# Fitting an antibody Fv to an XRE family regulator

An aspartate opens a short loop between two helices of our target, an XRE family transcriptional regulator from Alphaproteobacteria. We follow an antibody Fv against this protein, mutant by mutant. All structures and binding effects here are computed rather than measured.

Target sequence: MIPSQCIAARELLRLSQEQLADMADLSISTIDDFEQGRPVPDCLVATIQVALEAAGVEFIPESGGRPGVHLMKHR

Starting Fv: VH: EVQLQQSGAELVRPGSSVKISCKGSGYTSTTNTMNWVKQRPGQGLEWIGQINIDLGFPNYNGKFKGKATLTADKSSSTAYMQLSSLTSEDSAVYFCASKSLLQPRNLAFWGQGTSVTVSS VL: DIVLTQSPASLTVSLGQRATISCRASESLLDGNVIDLHWYQQKPGQPPKLLIYRASKLASGIPARFSGSGSRTDFTLTINPVEADDVATYYCQQTKNDLKTFGGGTKLEIK

Co-folded model of the target and the binder:
Amino acid sequence: MIPSQCIAARELLRLSQEQLADMADLSISTIDDFEQGRPVPDCLVATIQVALEAAGVEFIPESGGRPGVHLMKHR
Amino acid sequence: EVQLQQSGAELVRPGSSVKISCKGSGYTSTTNTMNWVKQRPGQGLEWIGQINIDLGFPNYNGKFKGKATLTADKSSSTAYMQLSSLTSEDSAVYFCASKSLLQPRNLAFWGQGTSVTVSS
Amino acid sequence: DIVLTQSPASLTVSLGQRATISCRASESLLDGNVIDLHWYQQKPGQPPKLLIYRASKLASGIPARFSGSGSRTDFTLTINPVEADDVATYYCQQTKNDLKTFGGGTKLEIK
């Protein structure tokens, strides 16, 4: 997951940085640092990604450098 | 409602290891972070670390690196803490604690505690 | 990193009086627009129980006689009026830097 995917995922879910921080059990500063491209430990980035995936986001793997996100459909 | 059930009391010898468990139920999601807290008799609370149950990826208080090892089994919603090279300073009650997914970062749900006694 | 200093270490009050417990942080607990300080009550033989989160917000099911206040580094838990059920140890906790450090605790007793 890259910063732009995190921003897009939050927007798809209509989440603020505070709400995502609460879901991931991390500080708001950690979410903002990652989204601004500042260094964040890989373990914390993975934690953010898992929280977003559990909320229904699917991250599109890079193929030719075109990462994306979309909502998973589960019923 | 979230419920955390911990494994029973342990009486162990110095230099050995112990593994205690915390099983969660009543979650609406499996993404909760499980936290571990130490309390020695008559002492305060010390945060040991946390583990993301889905990833099995821990984050530790530096004081407990090398002492505690956190693992998880997401299929059973169970977190584990192993304590190694036990000494009398490891004699304590150990709590697991978590929050619900959409609540503020705090420890709203607590297990009953697991007493570990290291006797020489 | 962040040290939380609680005072007093113990406190004795009469029923119906006000109890005031202080928590001081070694650096600001402001994280974005929120203050990452929480208060817990622990009765003997029980796990801790969340009372106040983000300095001043009352947790679900907690009576309004508990309140929290403070800013950046200096925080207060107030119990008014004190009831017999409030005999416990009270802890502050910070979550500003993804380490969940607790204060040393304040023991409340009833005279």

That aspartate is D25. Binder residues carry HC or LC, for heavy or light chain, and residues without a prefix are the target's. Numbering is sequential along each chain. Each mutant is compared with the parent sequence, the best design so far.

## The heavy-chain loops

The starting Fv has no reliably modelled pose, so its residues have no contacts we can assign. We begin with HC Q103L and HC P104G in CDR-H3. Should these be adopted, the target is predicted to be held about equally tightly. The leucine finds no steady partner and the glycine only grazes D22, so the parent stays.

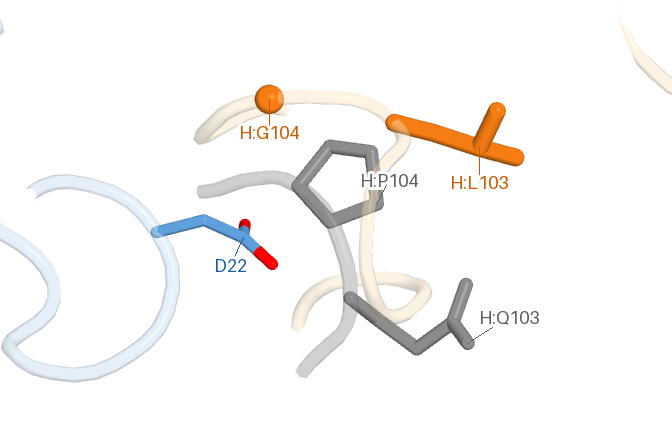
HC Q103L and HC P104G near D22, with old side chains gray, new ones orange and target residues blue. Each close-up shows one of several predicted models, with close polar atoms joined by dashes; the text counts only contacts that most of the models share.

Next come HC F57Y in CDR-H2 and HC R105I in CDR-H3. In the model, this mutant looks like neither a better nor a worse binder. The tyrosine rests on C43 and A46, and the isoleucine brushes D25, apparently too little to anchor the Fv. We keep the parent.

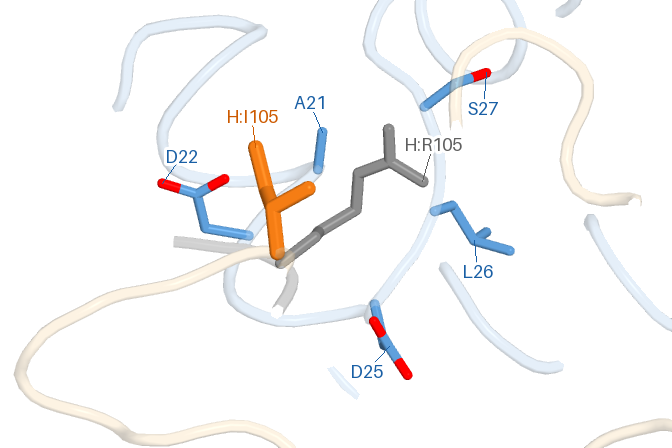
HC R105I beside D22, D25 and L26.

We then evaluate HC T33V in CDR-H1 with HC F57L. This mutant is predicted to bind about as strongly as its parent. Its pose is just as uncertain, leaving no contacts to interpret, and we set it aside.

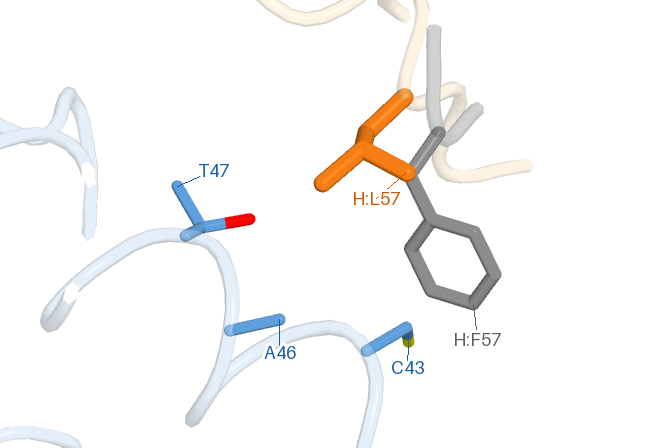
HC F57L beside C43, A46 and T47.

HC S29Y enlarges a CDR-H1 side chain, while HC L55G removes one from CDR-H2. Once these are made, the modelled interaction is strengthened, and both are carried forward. The tyrosine has no steady contact, and the glycine just reaches V50. Losing bulk may let CDR-H2 settle against that helix, though we cannot separate the two mutations.

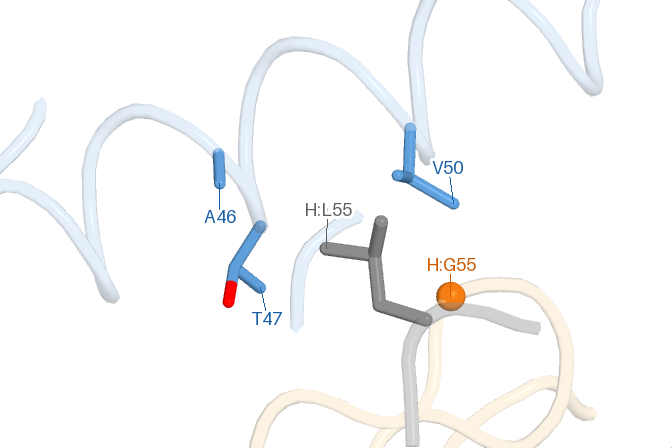
HC L55G beside A46, T47 and V50.

## The light chain and the S27–T30 stretch

LC D31 in CDR-L1 packs against S27 and I28 and hydrogen-bonds to S29 and the backbone of I28 and S29. We pair LC D31N with HC N32P, at a position without steady contact. Predicted binding deteriorates, and the parent stays. The asparagine keeps only the packing on I28, while the proline makes no lasting contact. A carboxylate suits the exposed backbone NH groups at a helix's start, which may explain the loss, although proline could also distort CDR-H1.

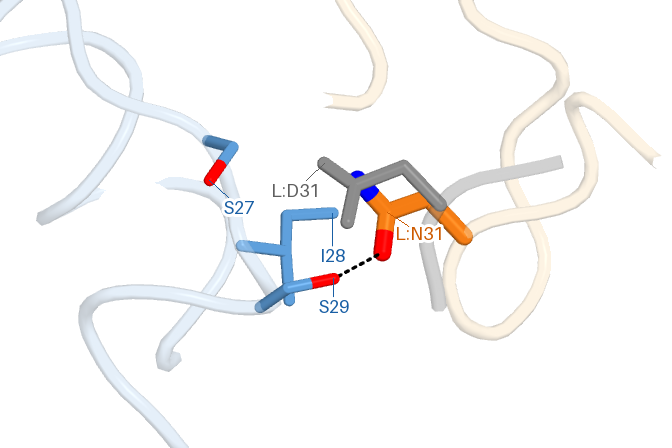
LC D31N beside S27, I28 and S29.

LC R54 in CDR-L2 forms salt bridges with E18 and D22. LC D98 in CDR-L3 packs on L26 and hydrogen-bonds to S27, its backbone and T30. For LC R54G with LC D98G, we'd expect weaker binding than the parent's. The pose becomes uncertain, plausibly because two polar anchors vanish together, and we discard the mutant.

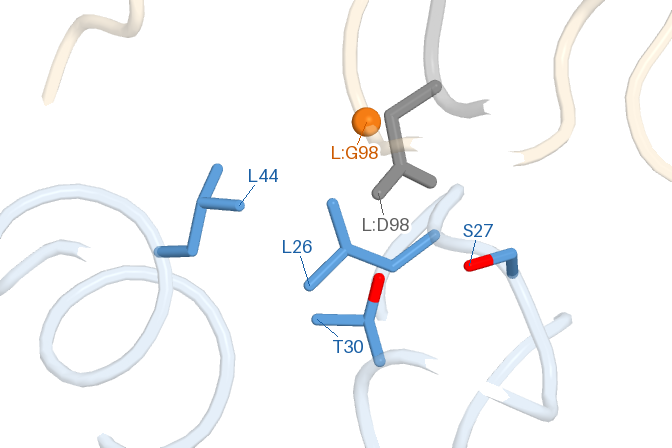
LC D98G beside L26, S27, T30 and L44.

HC F57 now lies against A46 and V50, and LC G32 grazes I28. Should HC F57L and LC G32S be adopted, the target is expected to be held about as tightly as before. The leucine shifts to C43, the serine still only grazes I28, and LC D31 loses its S27 packing and its bonds to S29. The contacts do not explain why this costs so little. The parent is retained.

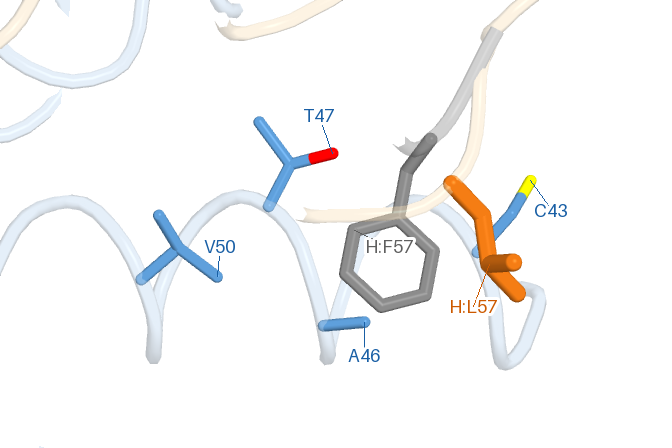
HC F57L beside C43, A46, T47 and V50.

## Either side of the D25 loop

HC F57I changes the same residue on A46 and V50. It comes with HC K99I, replacing a CDR-H3 lysine that packs on D22 and D25 and bonds to the D22 backbone. The mutant looks like a better binder in the model and becomes the parent.

HC I57 keeps both hydrophobic contacts, while HC I99 has no steady partner. HC S100 and the HC L101 backbone gain hydrogen bonds to D22, and HC N52 meets V50, although HC L101 leaves M23 and HC R105 loses contacts with D25 and L26. The gain may come from this reseating of the loops.

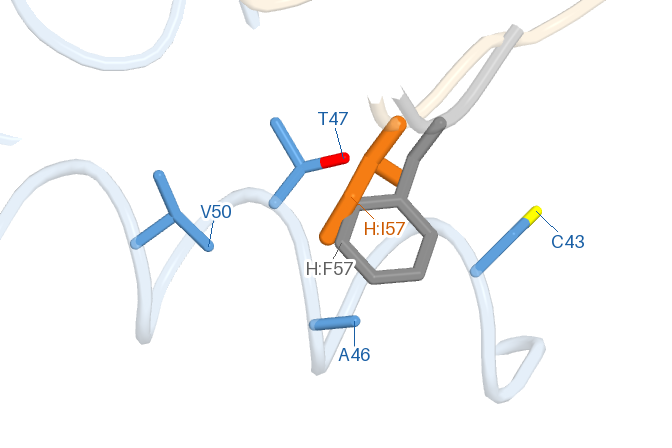
HC F57I beside C43, A46, T47 and V50.

We evaluate HC P58T, at a residue that skims C43, with LC D98R, at the aspartate holding L26, S27 and T30. This mutant is predicted to bind far more weakly and is dropped. The threonine still skims C43, but the arginine lies on L44 without the aspartate's hydrogen bonds, and HC Q50 loses its bond to the D25 backbone. A long cation probably cannot replace a compact hydrogen-bond acceptor here.

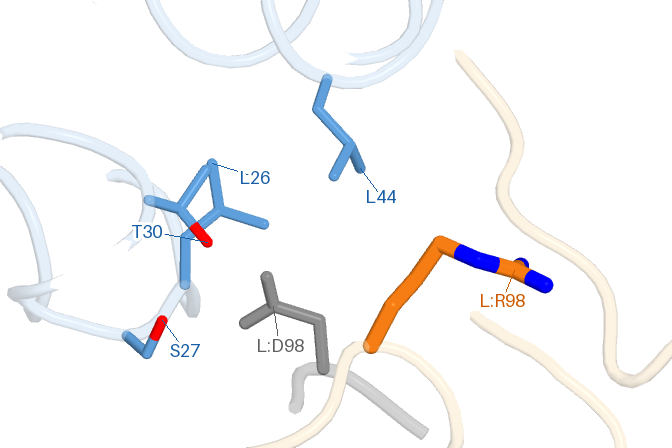
LC D98R beside L26, S27, T30 and L44.

LC D98R returns, now with LC R54K at the arginine that packs and forms a salt bridge with E18. Once both are made, the computed interaction is severely undermined, and no reliable pose remains. The parent stays. Both of these large losses share LC D98R, making it the likely cause, so we learn little about lysine at LC 54.

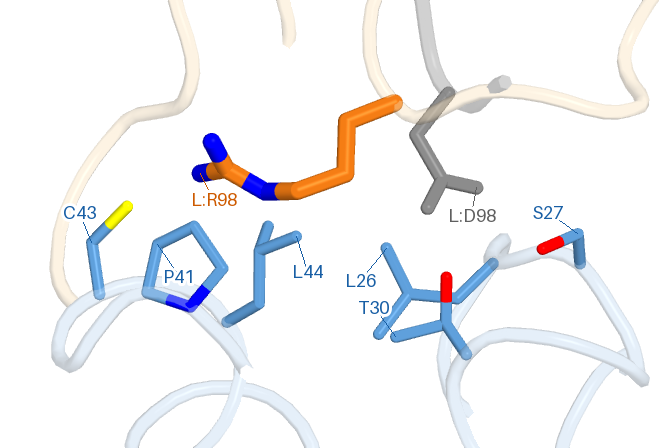
LC D98R, overlaid on the parent's pose, beside L26, S27, T30 and L44.

## CDR-H3 and its neighbors

Neither HC P104 nor LC N97 has a steady target contact. After HC P104G and LC N97D, predicted binding improves, and we keep both. The glycine makes no lasting contact and the aspartate just reaches S27. However, HC I99 now packs on D25 and HC R105 on D22 and D25, while HC S100 and HC L101 give up their bonds to D22 and HC N52 loosens from V50. Added flexibility may help CDR-H3 fit, but HC P104G brought no gain in its earlier pairing, so the credit remains open.

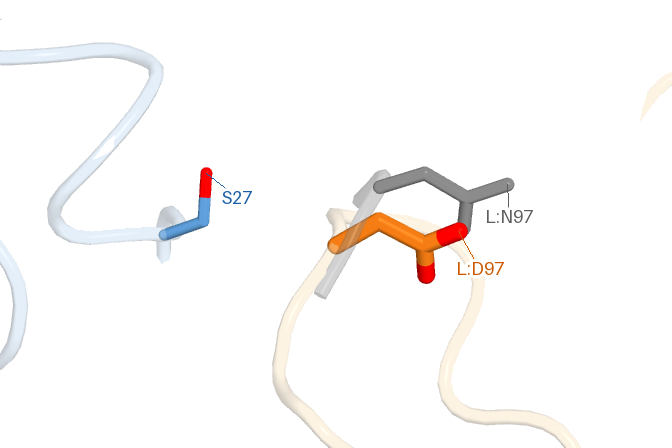
LC N97D beside S27.

HC R105 now packs along D22, D25 and L26, forms a salt bridge with D25 and bonds to the L26 backbone. HC I57 covers A46 and V50. For HC I57P with HC R105S, we'd expect much weaker binding, so the parent stands. The proline moves to C43 and A46, the serine has no steady contact, and HC I99 slips off D25. Losing the salt bridge is a likely cause, though proline may also strain CDR-H2. The earlier HC R105I was tolerated in a parent with no settled pose to lose.

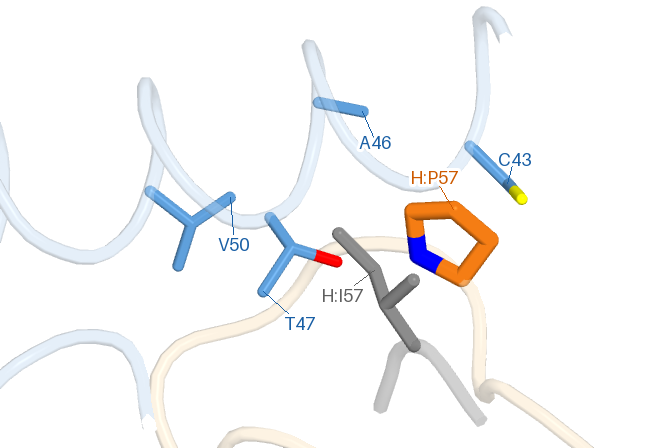
HC I57P beside C43, A46, T47 and V50.

HC I99A and HC R105Y alter two residues that both touch D25. Should they be adopted, the target is predicted to be held far more weakly. The model finds no dependable pose, and we reject the pair. Alanine offers less packing and tyrosine no positive charge, which probably leaves D25 poorly accommodated.

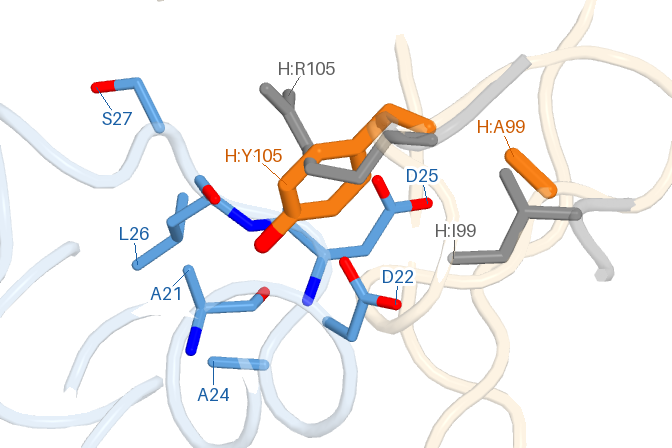
HC I99A and HC R105Y, overlaid on the parent's pose, beside D22, D25 and L26.

HC T31 in CDR-H1 packs on M23 and bonds to its backbone, while HC N59 in CDR-H2 rests on L44. The mutant with HC T31S and HC N59D looks like a much worse binder in the model and is not kept. Its pose is unresolved. Placing a negative charge against a leucine, on an already acidic target, is a plausible cause.

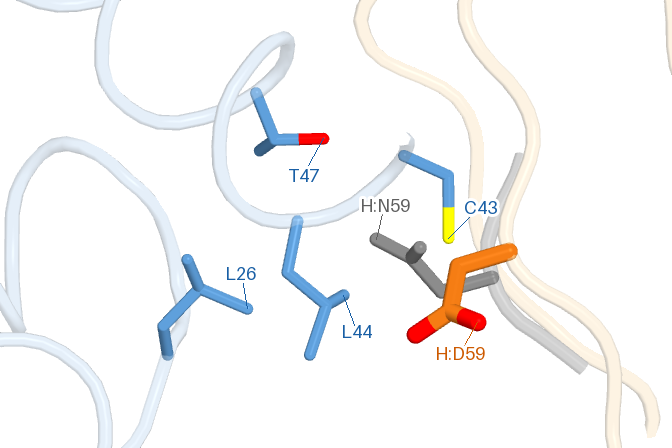
HC N59D beside L26, C43, L44 and T47.

We evaluate HC T31A, again at the M23 contact, with HC N106G, at a CDR-H3 position lacking a steady partner. This mutant is predicted to bind more strongly and becomes the parent. The alanine only brushes D22 and M23, and the glycine stays out of steady contact. LC V34 gains packing on I28, while HC R105 loses its packing on D25. These contacts do not clearly explain the gain, but the threonine's hydrogen bond seems dispensable, pointing further to HC N59D in the previous mutant.

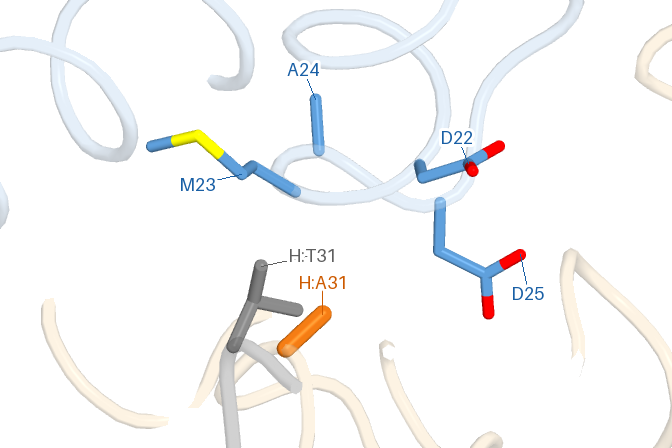
HC T31A beside D22, M23, A24 and D25.

## CDR-H2 and the helix around V50

HC N52 lightly touches V50, and LC D36 has no steady contact. Once HC N52L and LC D36A are made, the modelled interaction is about preserved, and the parent stays. The alanine remains uninvolved. The leucine packs on V50, but HC I57 loses that same contact, so one may simply replace the other.

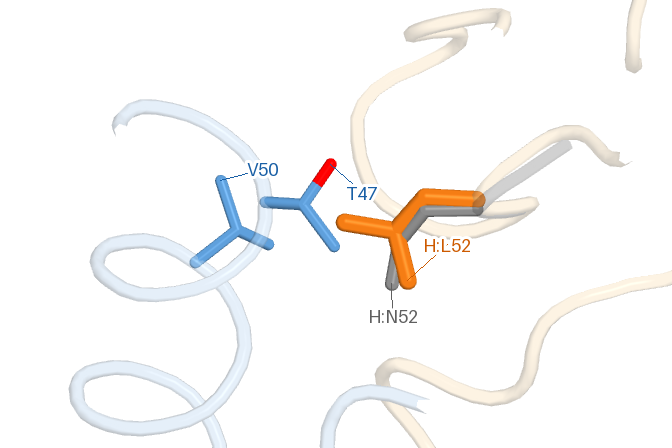
HC N52L beside T47 and V50.

HC G55 skims V50, and HC I99 packs on D25. After HC G55W and HC I99M, predicted binding deteriorates sharply, and we discard both. The tryptophan covers V50, A51 and A54 and the methionine reaches D22 and D25, while HC I57 leaves C43. The added contacts do not account for the outcome. Bulk at HC 55 may displace the loop, consistent with the earlier gain when leucine was removed.

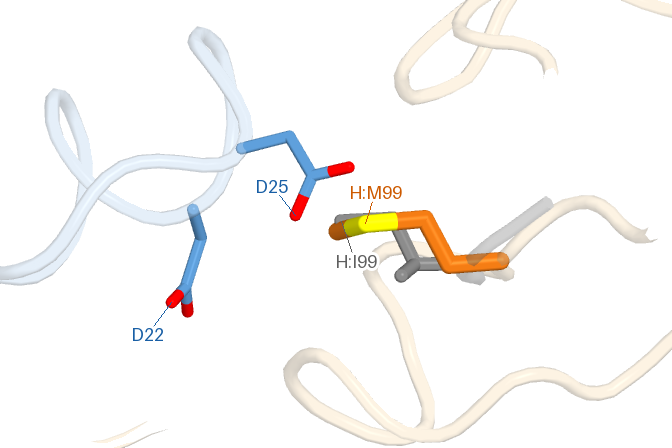
HC I99M beside D22 and D25.

HC N52Q lengthens the residue grazing V50, and HC L101P replaces a leucine lying on D22 and M23. For this mutant, we'd expect binding on par with the parent's. The glutamine packs on T47 and V50, while the proline has no steady contact, so gain and loss may cancel. The parent is retained.

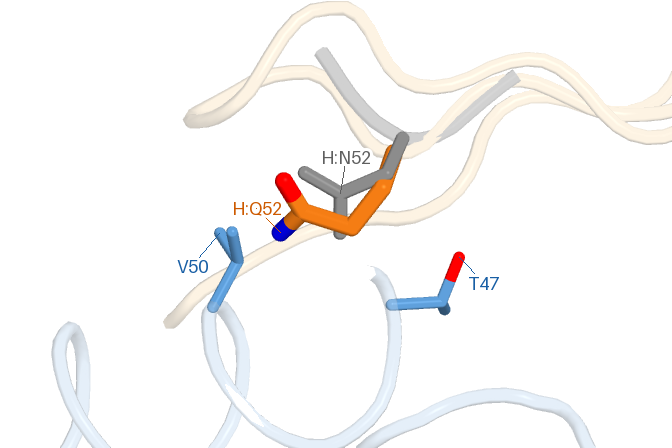
HC N52Q beside T47 and V50.

## The whole interface

The best design carries HC S29Y, HC T31A, HC L55G, HC F57I, HC K99I, HC P104G, HC N106G and LC N97D. It is predicted to bind far better than the starting Fv, with a confidently modelled interface.

Final Fv: VH: EVQLQQSGAELVRPGSSVKISCKGSGYTYTANTMNWVKQRPGQGLEWIGQINIDGGIPNYNGKFKGKATLTADKSSSTAYMQLSSLTSEDSAVYFCASISLLQGRGLAFWGQGTSVTVSS VL: DIVLTQSPASLTVSLGQRATISCRASESLLDGNVIDLHWYQQKPGQPPKLLIYRASKLASGIPARFSGSGSRTDFTLTINPVEADDVATYYCQQTKDDLKTFGGGTKLEIK

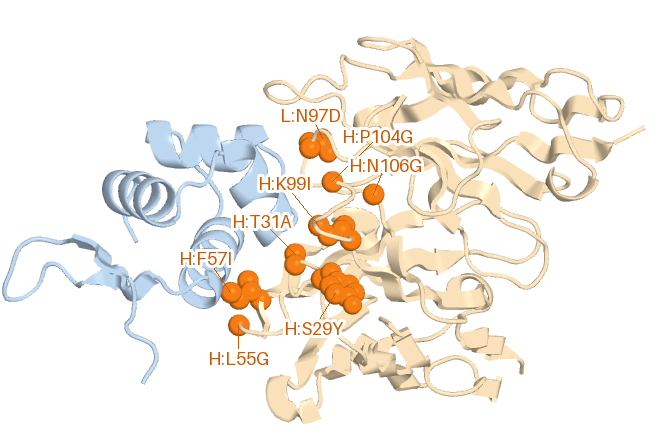
The final complex, with the target pale blue, the binder pale orange and side chains that differ from the start as orange spheres.

The predictions favor a binder built around D25. HC R105 and LC K100 supply salt bridges, HC N35 and HC Q50 hydrogen bonds, and HC T33 and HC I99 packing. LC R54 adds positive charge opposite E18 and D22. Aspartates at LC 31 and LC 98 suit the backbone and hydroxyl groups from S27 to T30. Around these, the models favor a medium hydrophobic side chain at HC 57 against C43, A46 and V50, a neutral one at HC 59 against L44, and small residues at HC 31, HC 55, HC 104 and HC 106.

Because every mutation came with a partner, these preferences are inferences. The predictions argue against removing either arginine, neutralizing or reversing those light-chain aspartates, placing an acid against L44, or adding bulk at HC 55 merely to touch more of the target.